# Minibinder substitutions against a PadR family regulator

The target is a PadR family transcriptional regulator from Clostridiaceae.

Target sequence: MKDGSVRNRQLISKVNITSLVKLFILHFLKEREHYGNEIIDRIEICLNYSWRPSPGLIYPLLRNMEENLLIEGWWEEPDKKTKRIYRITDDGLRHYEKIKALYKPLLDESLNIINNTLKEIYKN

Starting binder: NKKKKIKKKLLRLKKRKLAEIIAEARREFKARGGNSEEETRQFERELQEYAEEQMREFREILDEIFQ

Predicted structure:
């Protein structure tokens, strides 16, 4: 949708939650392999415990990213299927750099709107 | 016509892929253990919502491609 009025109504949240979680997943997996629950924990920590992704949000997203070849997953013990480990692929690395660059100005804009609101209304 | 048949096949394949995604997400959720009945109900609700949203978005993409 390219309707300018709809765009203006959503000025504060330019990057949706799914996109932000995807960015964090690739960010952490660029560093090293992770279990799914580790990714959840690290996102919560990075956000200073303000928000924690639910299992129903993150597990299907992880699997979807696998299907799109952005990450690889495997069971630590294949015959038991108890913990699933994830690793970023070369395609995932390229995608990460693309969305990182794409989202940076959108995140900056959202921050600017919030800061100016606080400055004007709350005299921060 | 031919475009309509292709669109229907793509929707069916997407639905099958979503079923696989949901099954594996369920497996990973259950593997972590310690999930309450309330947490499980919320998880299943979220999976249903995920599937519906994914199908809606995919239909919109197909509509744009085949317009």
């Amino acid at each position: 949708m390219k309707d300018g009025s709809v765009r203006n109504r959503q000025l504060i949240s330019k990057v949706n939650i799914t996109s932000l979680v995807k960015l964090f997943i690739l960010h952490f997996l660029k560093e090293r392999e992770h279990y799914g629950n580790e990714i959840i924990d690290r996102i919560e920590i990075c956000l200073n415990y303000s928000w924690r992704p639910s299992p129903g949000l993150i597990y299907p997203l992880l699997r979807n990213m696998e299907e799109n070849l952005l990450i690889e997953g495997w069971w630590e013990e294949p015959d038991k299927k108890t913990k699933r480990i994830y690793r970023i692929t070369d395609d995932g690395l390229r995608h990460y750099e693309k969305i990182k660059a794409l989202y940076k100005p959108l995140l900056d804009e959202s921050l600017n709107i919030i800061n100016n609101t606080l400055k004007e209304i709350y005299k921060n | 016509n031919k475009k309509k048949k292709i669109k229907k096949k793509l929707l069916r394949l997407k639905k099958r892929k979503l079923a696989e995604i949901i099954a594996e997400a369920r497996r990973e959720f259950k593997a972590r253990g310690g999930n309450s009945e309330e947490e499980t109900r919320q998880f299943e609700r979220e999976l249903q919502e995920y599937a519906e949203e994914q199908m809606r978005e995919f239909r919109e993409i197909l509509d744009e491609i085949f317009q």

Every structure and binding outcome here is a computed prediction, and nothing has been measured.

## The second helix and the end of the first

With Tyr50 to Trp applied to the binder's second helix, predicted binding is greatly reduced. The larger ring keeps target Pro60 and reaches Asn64, but binder Ile21 loses both, and binder Arg27 leaves target Trp75. The added bulk may shift how the first helix sits.

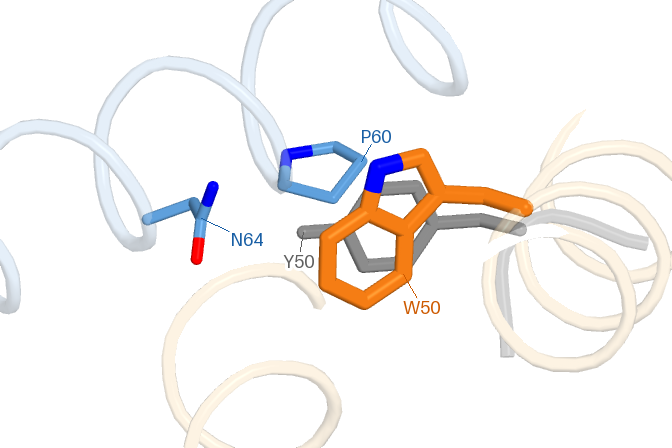
Tyr50 to Trp near target Pro60 and Asn64, with the old side chain gray, the new one orange and target residues blue. In every panel, a dashed line is a polar contact in that particular model; the text follows the consensus of the predictions, so the two can differ.

The predicted effect of Arg32 to Asp, late in the first helix, is favorable. Arginine only grazes target Pro55 and Tyr59, whereas aspartate meets Asn37, hydrogen bonds to Tyr59 and forms a salt bridge with Lys83. A short acid seems to suit this polar, positively charged spot. Asp32 is carried forward.

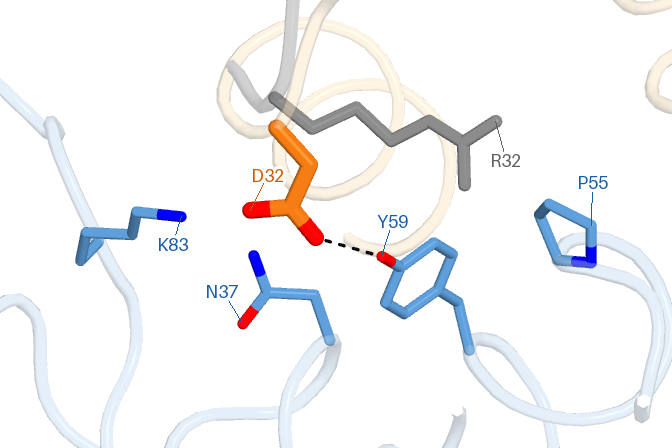
Arg32 to Asp with target Asn37, Pro55, Tyr59 and Lys83.

## Around target Arg63 and Tyr59

The next design combines Ile21 to Thr, Gly34 to His and Tyr50 to Trp, and its modelled engagement is comparable to the best design so far. Thr21 gives up target Pro60 but hydrogen bonds to Glu67. In the binder's loop, His34 reaches target Pro55 and Tyr59, where glycine has no lasting contact, while Trp50 stays on Pro60. Gains and losses may cancel, and none of the three is kept.

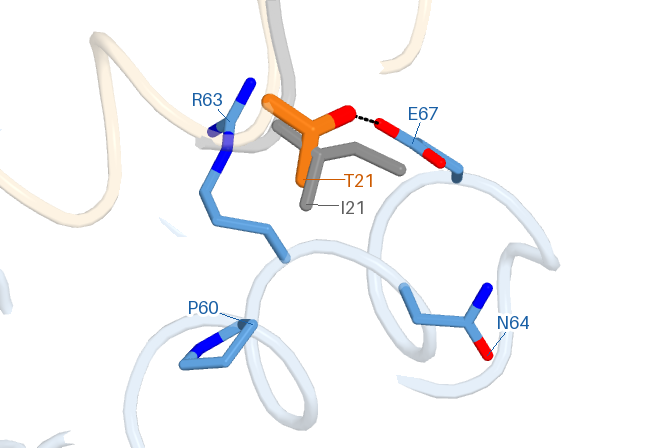
Ile21 to Thr with target Pro60, Arg63, Asn64 and Glu67.

With Ile21 to Val, Glu24 to Pro and Phe43 to Leu, predicted affinity falls sharply. The smaller Val21 loses target Pro60 and Glu67, and Leu43, in the second helix, loses Gly56. Pro24 still touches target Arg63, but proline lacks a backbone amide hydrogen and may distort the first helix. Any of these could contribute.

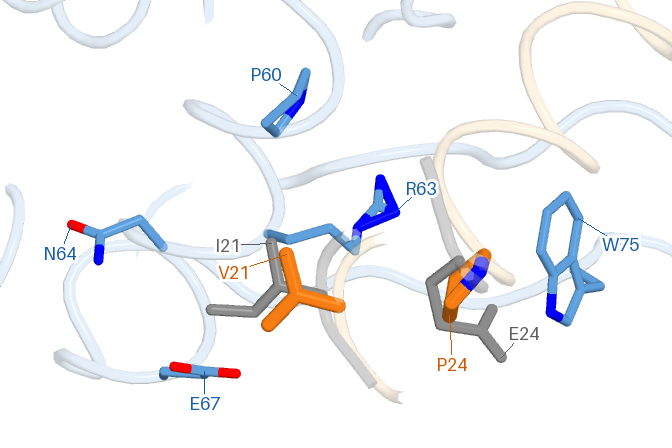
Ile21 to Val and Glu24 to Pro with target Pro60, Arg63, Asn64, Glu67 and Trp75.

Carrying Ile21 to Phe, Arg27 to Val and Glu28 to Leu, the modelled binder falls far short of the best design so far. Phe21 adds target Asn64 and Val27 retains Trp75, but Leu28 cannot make glutamate's hydrogen bond to Tyr86. Binder Lys17 also loses its salt bridge with target Glu67. The new nonpolar contacts apparently do not repay these polar losses.

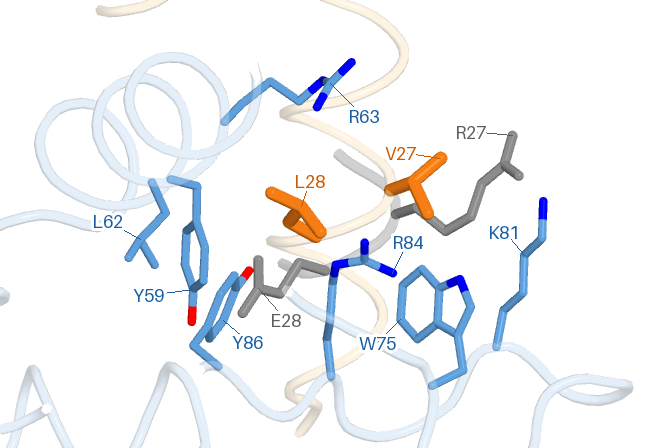
Glu28 to Leu and Arg27 to Val with target Tyr59, Leu62, Arg63, Trp75, Lys81, Arg84 and Tyr86.

With Glu24 to Ser applied, binding is expected to be maintained. Serine still lies against target Arg63 and hydrogen bonds to it, so a small polar residue seems sufficient here. Glu24 stays.

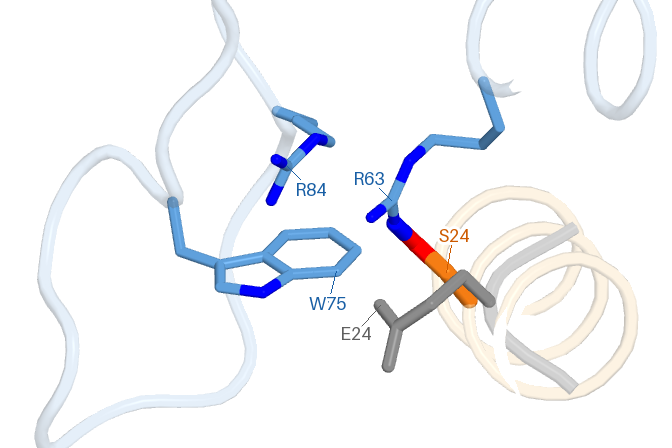
Glu24 to Ser with target Arg63, Trp75 and Arg84.

The computed effect of Gly34 to His with Tyr50 to Trp is neutral, and neither is kept. His34 hydrogen bonds to target Tyr59, and Trp50 touches Pro60 and Asn64. These are the same tryptophan contacts as in the first design, so its cost evidently depends on the surrounding sequence.

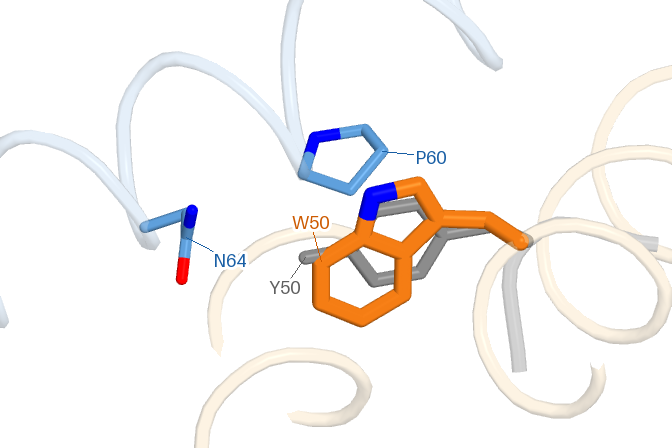
Tyr50 to Trp with target Pro60 and Asn64.

Glu24 to Phe, Glu28 to Tyr and Phe43 to Glu together leave predicted engagement far below the best design so far. The binder has no reliable placement, so new contacts cannot be read. The design replaces acids near target Arg63 and Arg84 with bulky rings and puts a charge where phenylalanine covered Pro55 and Gly56, all plausible liabilities.

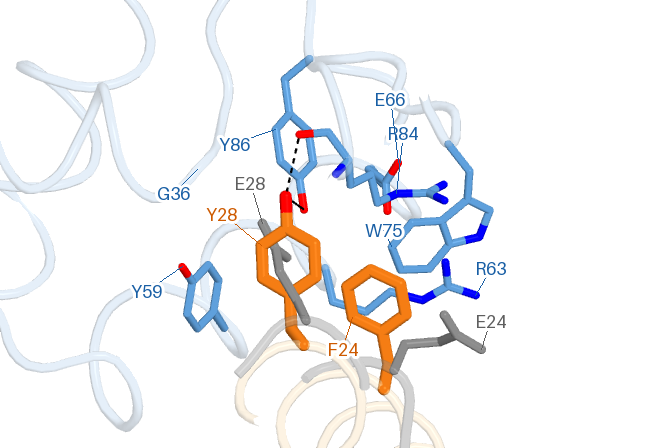
Glu28 to Tyr and Glu24 to Phe with target Gly36, Tyr59, Arg63, Glu66, Trp75, Arg84 and Tyr86.

Given Glu24 to Tyr, Glu28 to Phe and Glu46 to Leu, affinity is predicted to drop steeply. Again the complex is too uncertain to interpret. Rings replace the same two acids, and leucine cannot reproduce the hydrogen bonds from binder Glu46 to target Ser54 and the Gly56 backbone.

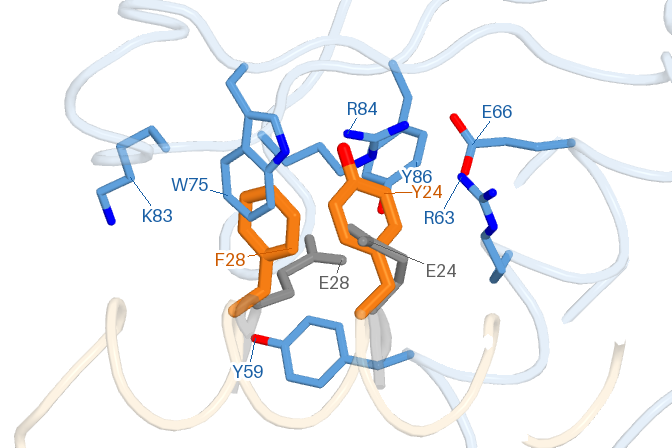
Glu28 to Phe and Glu24 to Tyr, laid onto the earlier design's pose, with target Tyr59, Arg63, Glu66, Trp75, Lys83, Arg84 and Tyr86.

## Around target Pro55 and Pro60

With Asp32 to Val and Phe43 to Leu in place, the binder is predicted to do far worse than the best design so far. Val32 keeps target Asn37 but forfeits the Tyr59 hydrogen bond and Lys83 salt bridge, and Leu43 again loses Gly56. This fits a need for an acid at 32, a broad ring at 43, or both.

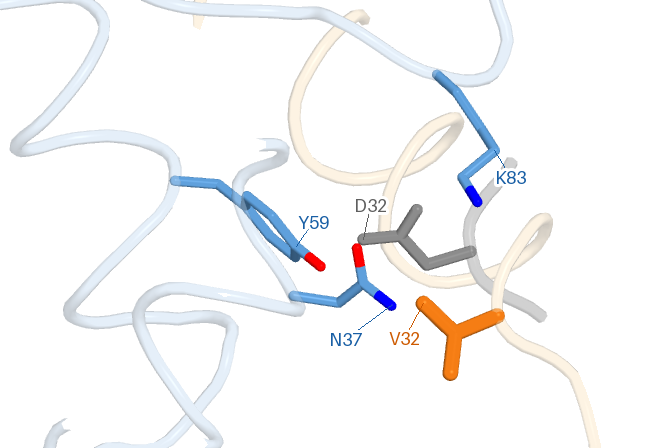
Asp32 to Val with target Asn37, Tyr59 and Lys83.

With Arg27 to Ile, Phe29 to Tyr and Tyr50 to Trp applied, modelled binding is enhanced. Ile27 keeps target Trp75 while removing a positive charge near Lys81, which may relieve repulsion. Tyr29 retains target Pro55 and Tyr59, and Trp50 spans Pro60 and Asn64. Binder Glu28 also gains a salt bridge with target Arg63. No substitution can be credited alone, and all three are carried forward.

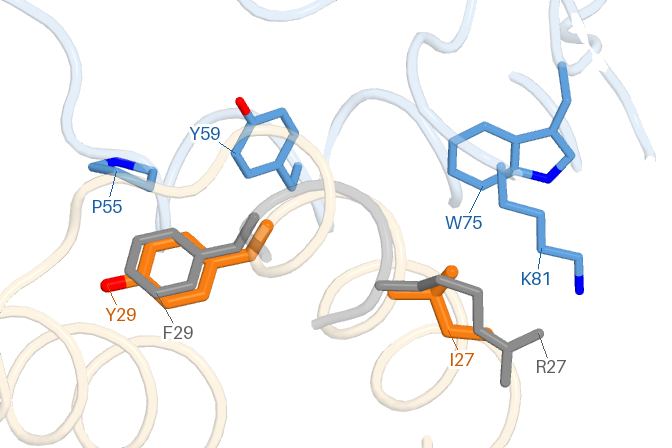
Phe29 to Tyr and Arg27 to Ile with target Pro55, Tyr59, Trp75 and Lys81.

The predicted effect of Glu24 to Met, Phe43 to Tyr and Trp50 back to Tyr is strongly detrimental. No dependable binding arrangement emerges, so the cause is open. Methionine removes a polar partner for target Arg63, and the added hydroxyl at 43 may crowd Pro55 and Gly56.

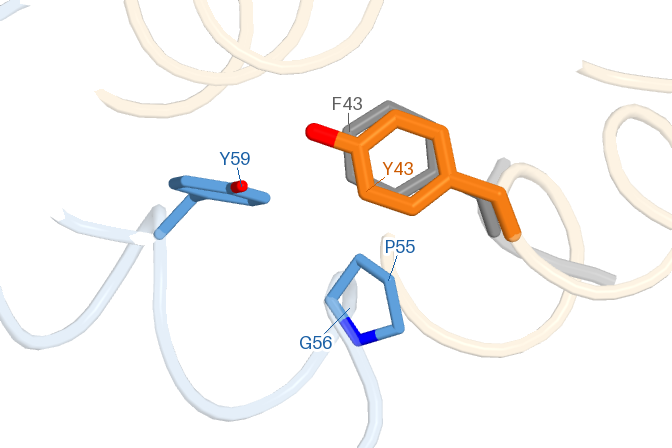
Phe43 to Tyr with target Pro55, Gly56 and Tyr59.

Glu46 to Asp with Trp50 to Phe improves computed engagement over the best design so far. Asp46 loses the hydrogen bond to the target Gly56 backbone but keeps the one to Ser54 and now nestles against that residue. Phe50 trades target Asn64 for Leu57 and Leu61 while holding Pro60, a nonpolar patch that should suit a plain aromatic ring. Both are carried forward, their separate contributions unknown.

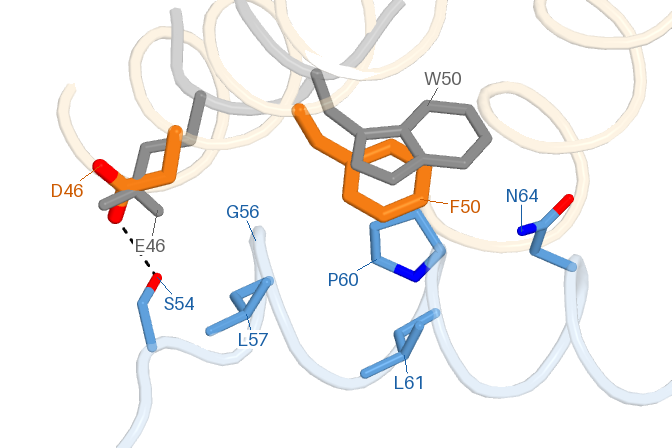
Glu46 to Asp and Trp50 to Phe with target Ser54, Gly56, Leu57, Pro60, Leu61 and Asn64.

## Along the first helix and its loop

On changing Ala25 to Ile, affinity is expected to decrease. Isoleucine adds target Arg63 to alanine's contacts with Tyr59 and Pro60, but binder Ile21 loses Pro60 and binder Lys17 loses its Glu67 salt bridge. The branched side chain may wedge the helix away from a close fit.

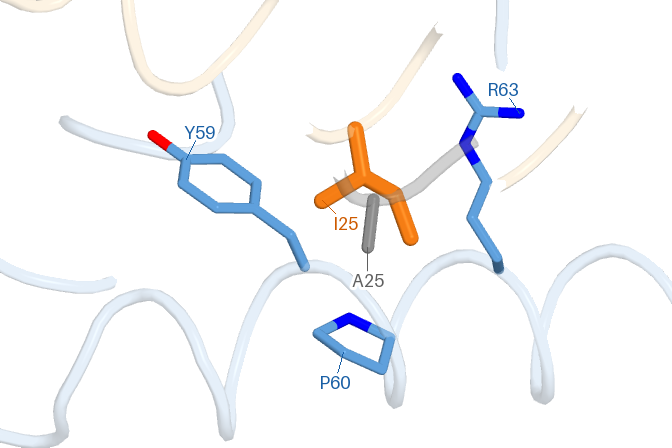
Ala25 to Ile with target Tyr59, Pro60 and Arg63.

With only Gly34 to His in place, the modelled binder matches the best design so far. Histidine touches target Pro55 and hydrogen bonds to Tyr59, while binder Glu28 loses target Trp75. The extra loop contacts bring no clear net benefit, and Gly34 stays.

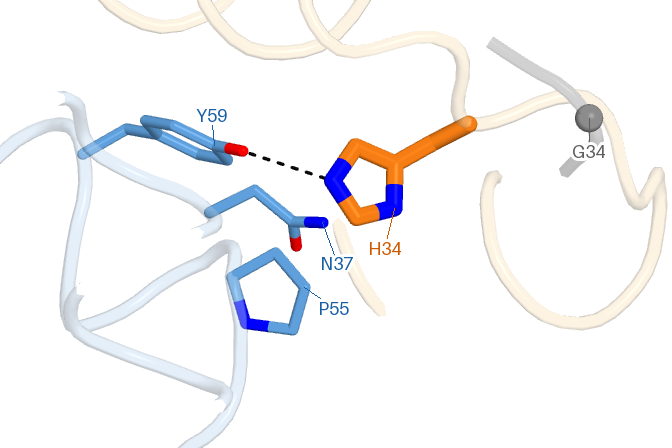
Gly34 to His, with the old binder laid onto the new pose, near target Asn37, Pro55 and Tyr59.

With Glu24 to His, Glu28 to Ile and Phe50 to Met applied, predicted binding is much reduced. Both salt bridges to target Arg63 disappear, as does the hydrogen bond to Tyr86, and Met50 keeps Pro60 but loses Leu57 and Leu61. Polar anchoring and nonpolar burial probably both suffer.

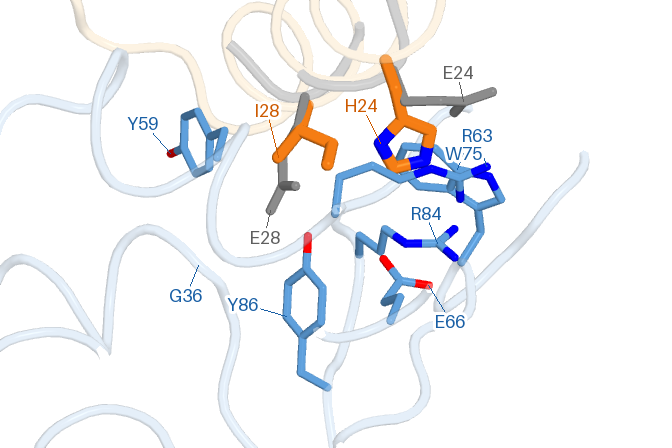
Glu28 to Ile and Glu24 to His with target Gly36, Tyr59, Arg63, Glu66, Trp75, Arg84 and Tyr86.

The computed effect of Ala25 to Gln, Glu28 to Lys and Leu47 to Met is severely detrimental, with no trustworthy pose to inspect. Lysine would bring a positive charge toward target Arg63 and Arg84, and glutamine may overfill alanine's space. Met47 replaces a leucine resting on target Pro60, to unknown effect.

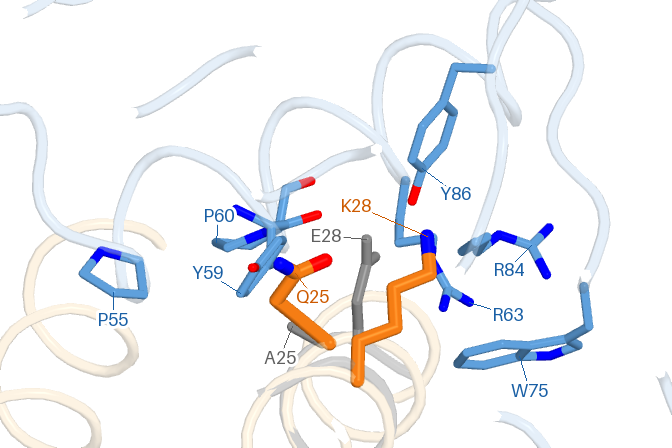
Glu28 to Lys and Ala25 to Gln, laid onto the earlier design's pose, with target Pro55, Tyr59, Pro60, Arg63, Trp75, Arg84 and Tyr86.

Ala31 to Gly leaves modelled engagement comparable to the best design so far. Alanine's methyl group meets target Thr82, whereas glycine just brushes Lys81 and Thr82, so that contact seems dispensable. Ala31 stays.

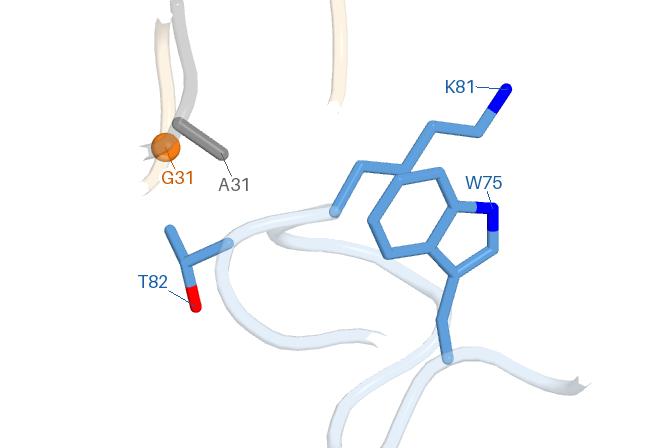
Ala31 to Gly with target Trp75, Lys81 and Thr82.

## The whole interface

The best design overall carries Ile27, Tyr29, Asp32, Asp46 and Phe50. Its interface is modelled with confidence, and it is predicted to bind far better than the starting binder.

Final binder: NKKKKIKKKLLRLKKRKLAEIIAEARIEYKADGGNSEEETRQFERDLQEFAEEQMREFREILDEIFQ

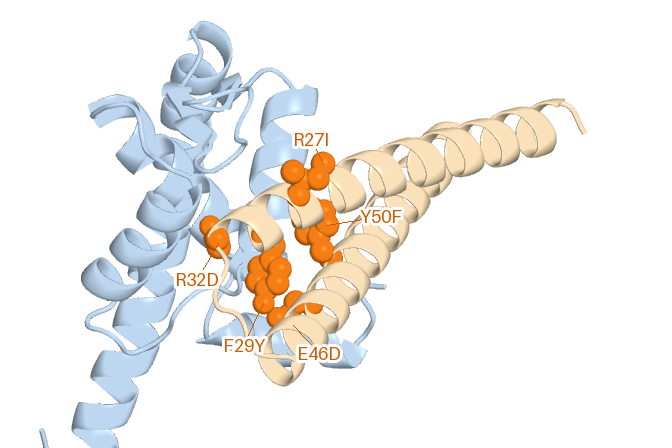
The final complex, with the target pale blue, the binder pale orange and side chains that differ from the start as orange spheres.

The predictions favor nonpolar cover along the target helix running from Pro55 to Asn64. Binder Ile21, Leu47 and Phe50 surround target Pro60, with Phe50 extending to Leu57 and Leu61. Aromatic rings at binder 29 and 43 cover target Pro55, a small Ala25 fits against Tyr59 and Pro60, and an uncharged Ile27 meets Trp75.

Around this core they favor well-placed polar partners. Binder Glu28 engages target Arg63 and Tyr86, Asp32 hydrogen bonds to Tyr59, Asp46 to Ser54, and Lys17 pairs with Glu67. Position 24 accepts glutamate or serine beside target Arg63, while 31 and 34 tolerate the substitutions tried.

They disfavor bulk at 25 and, probably, positive charge at 27 or 32. Every design that replaces Glu28 or Phe43 fares far worse, though always with other substitutions present, so both are best retained. Tryptophan at 50 depends on context, and extra contacts are a poor guide when they displace existing ones.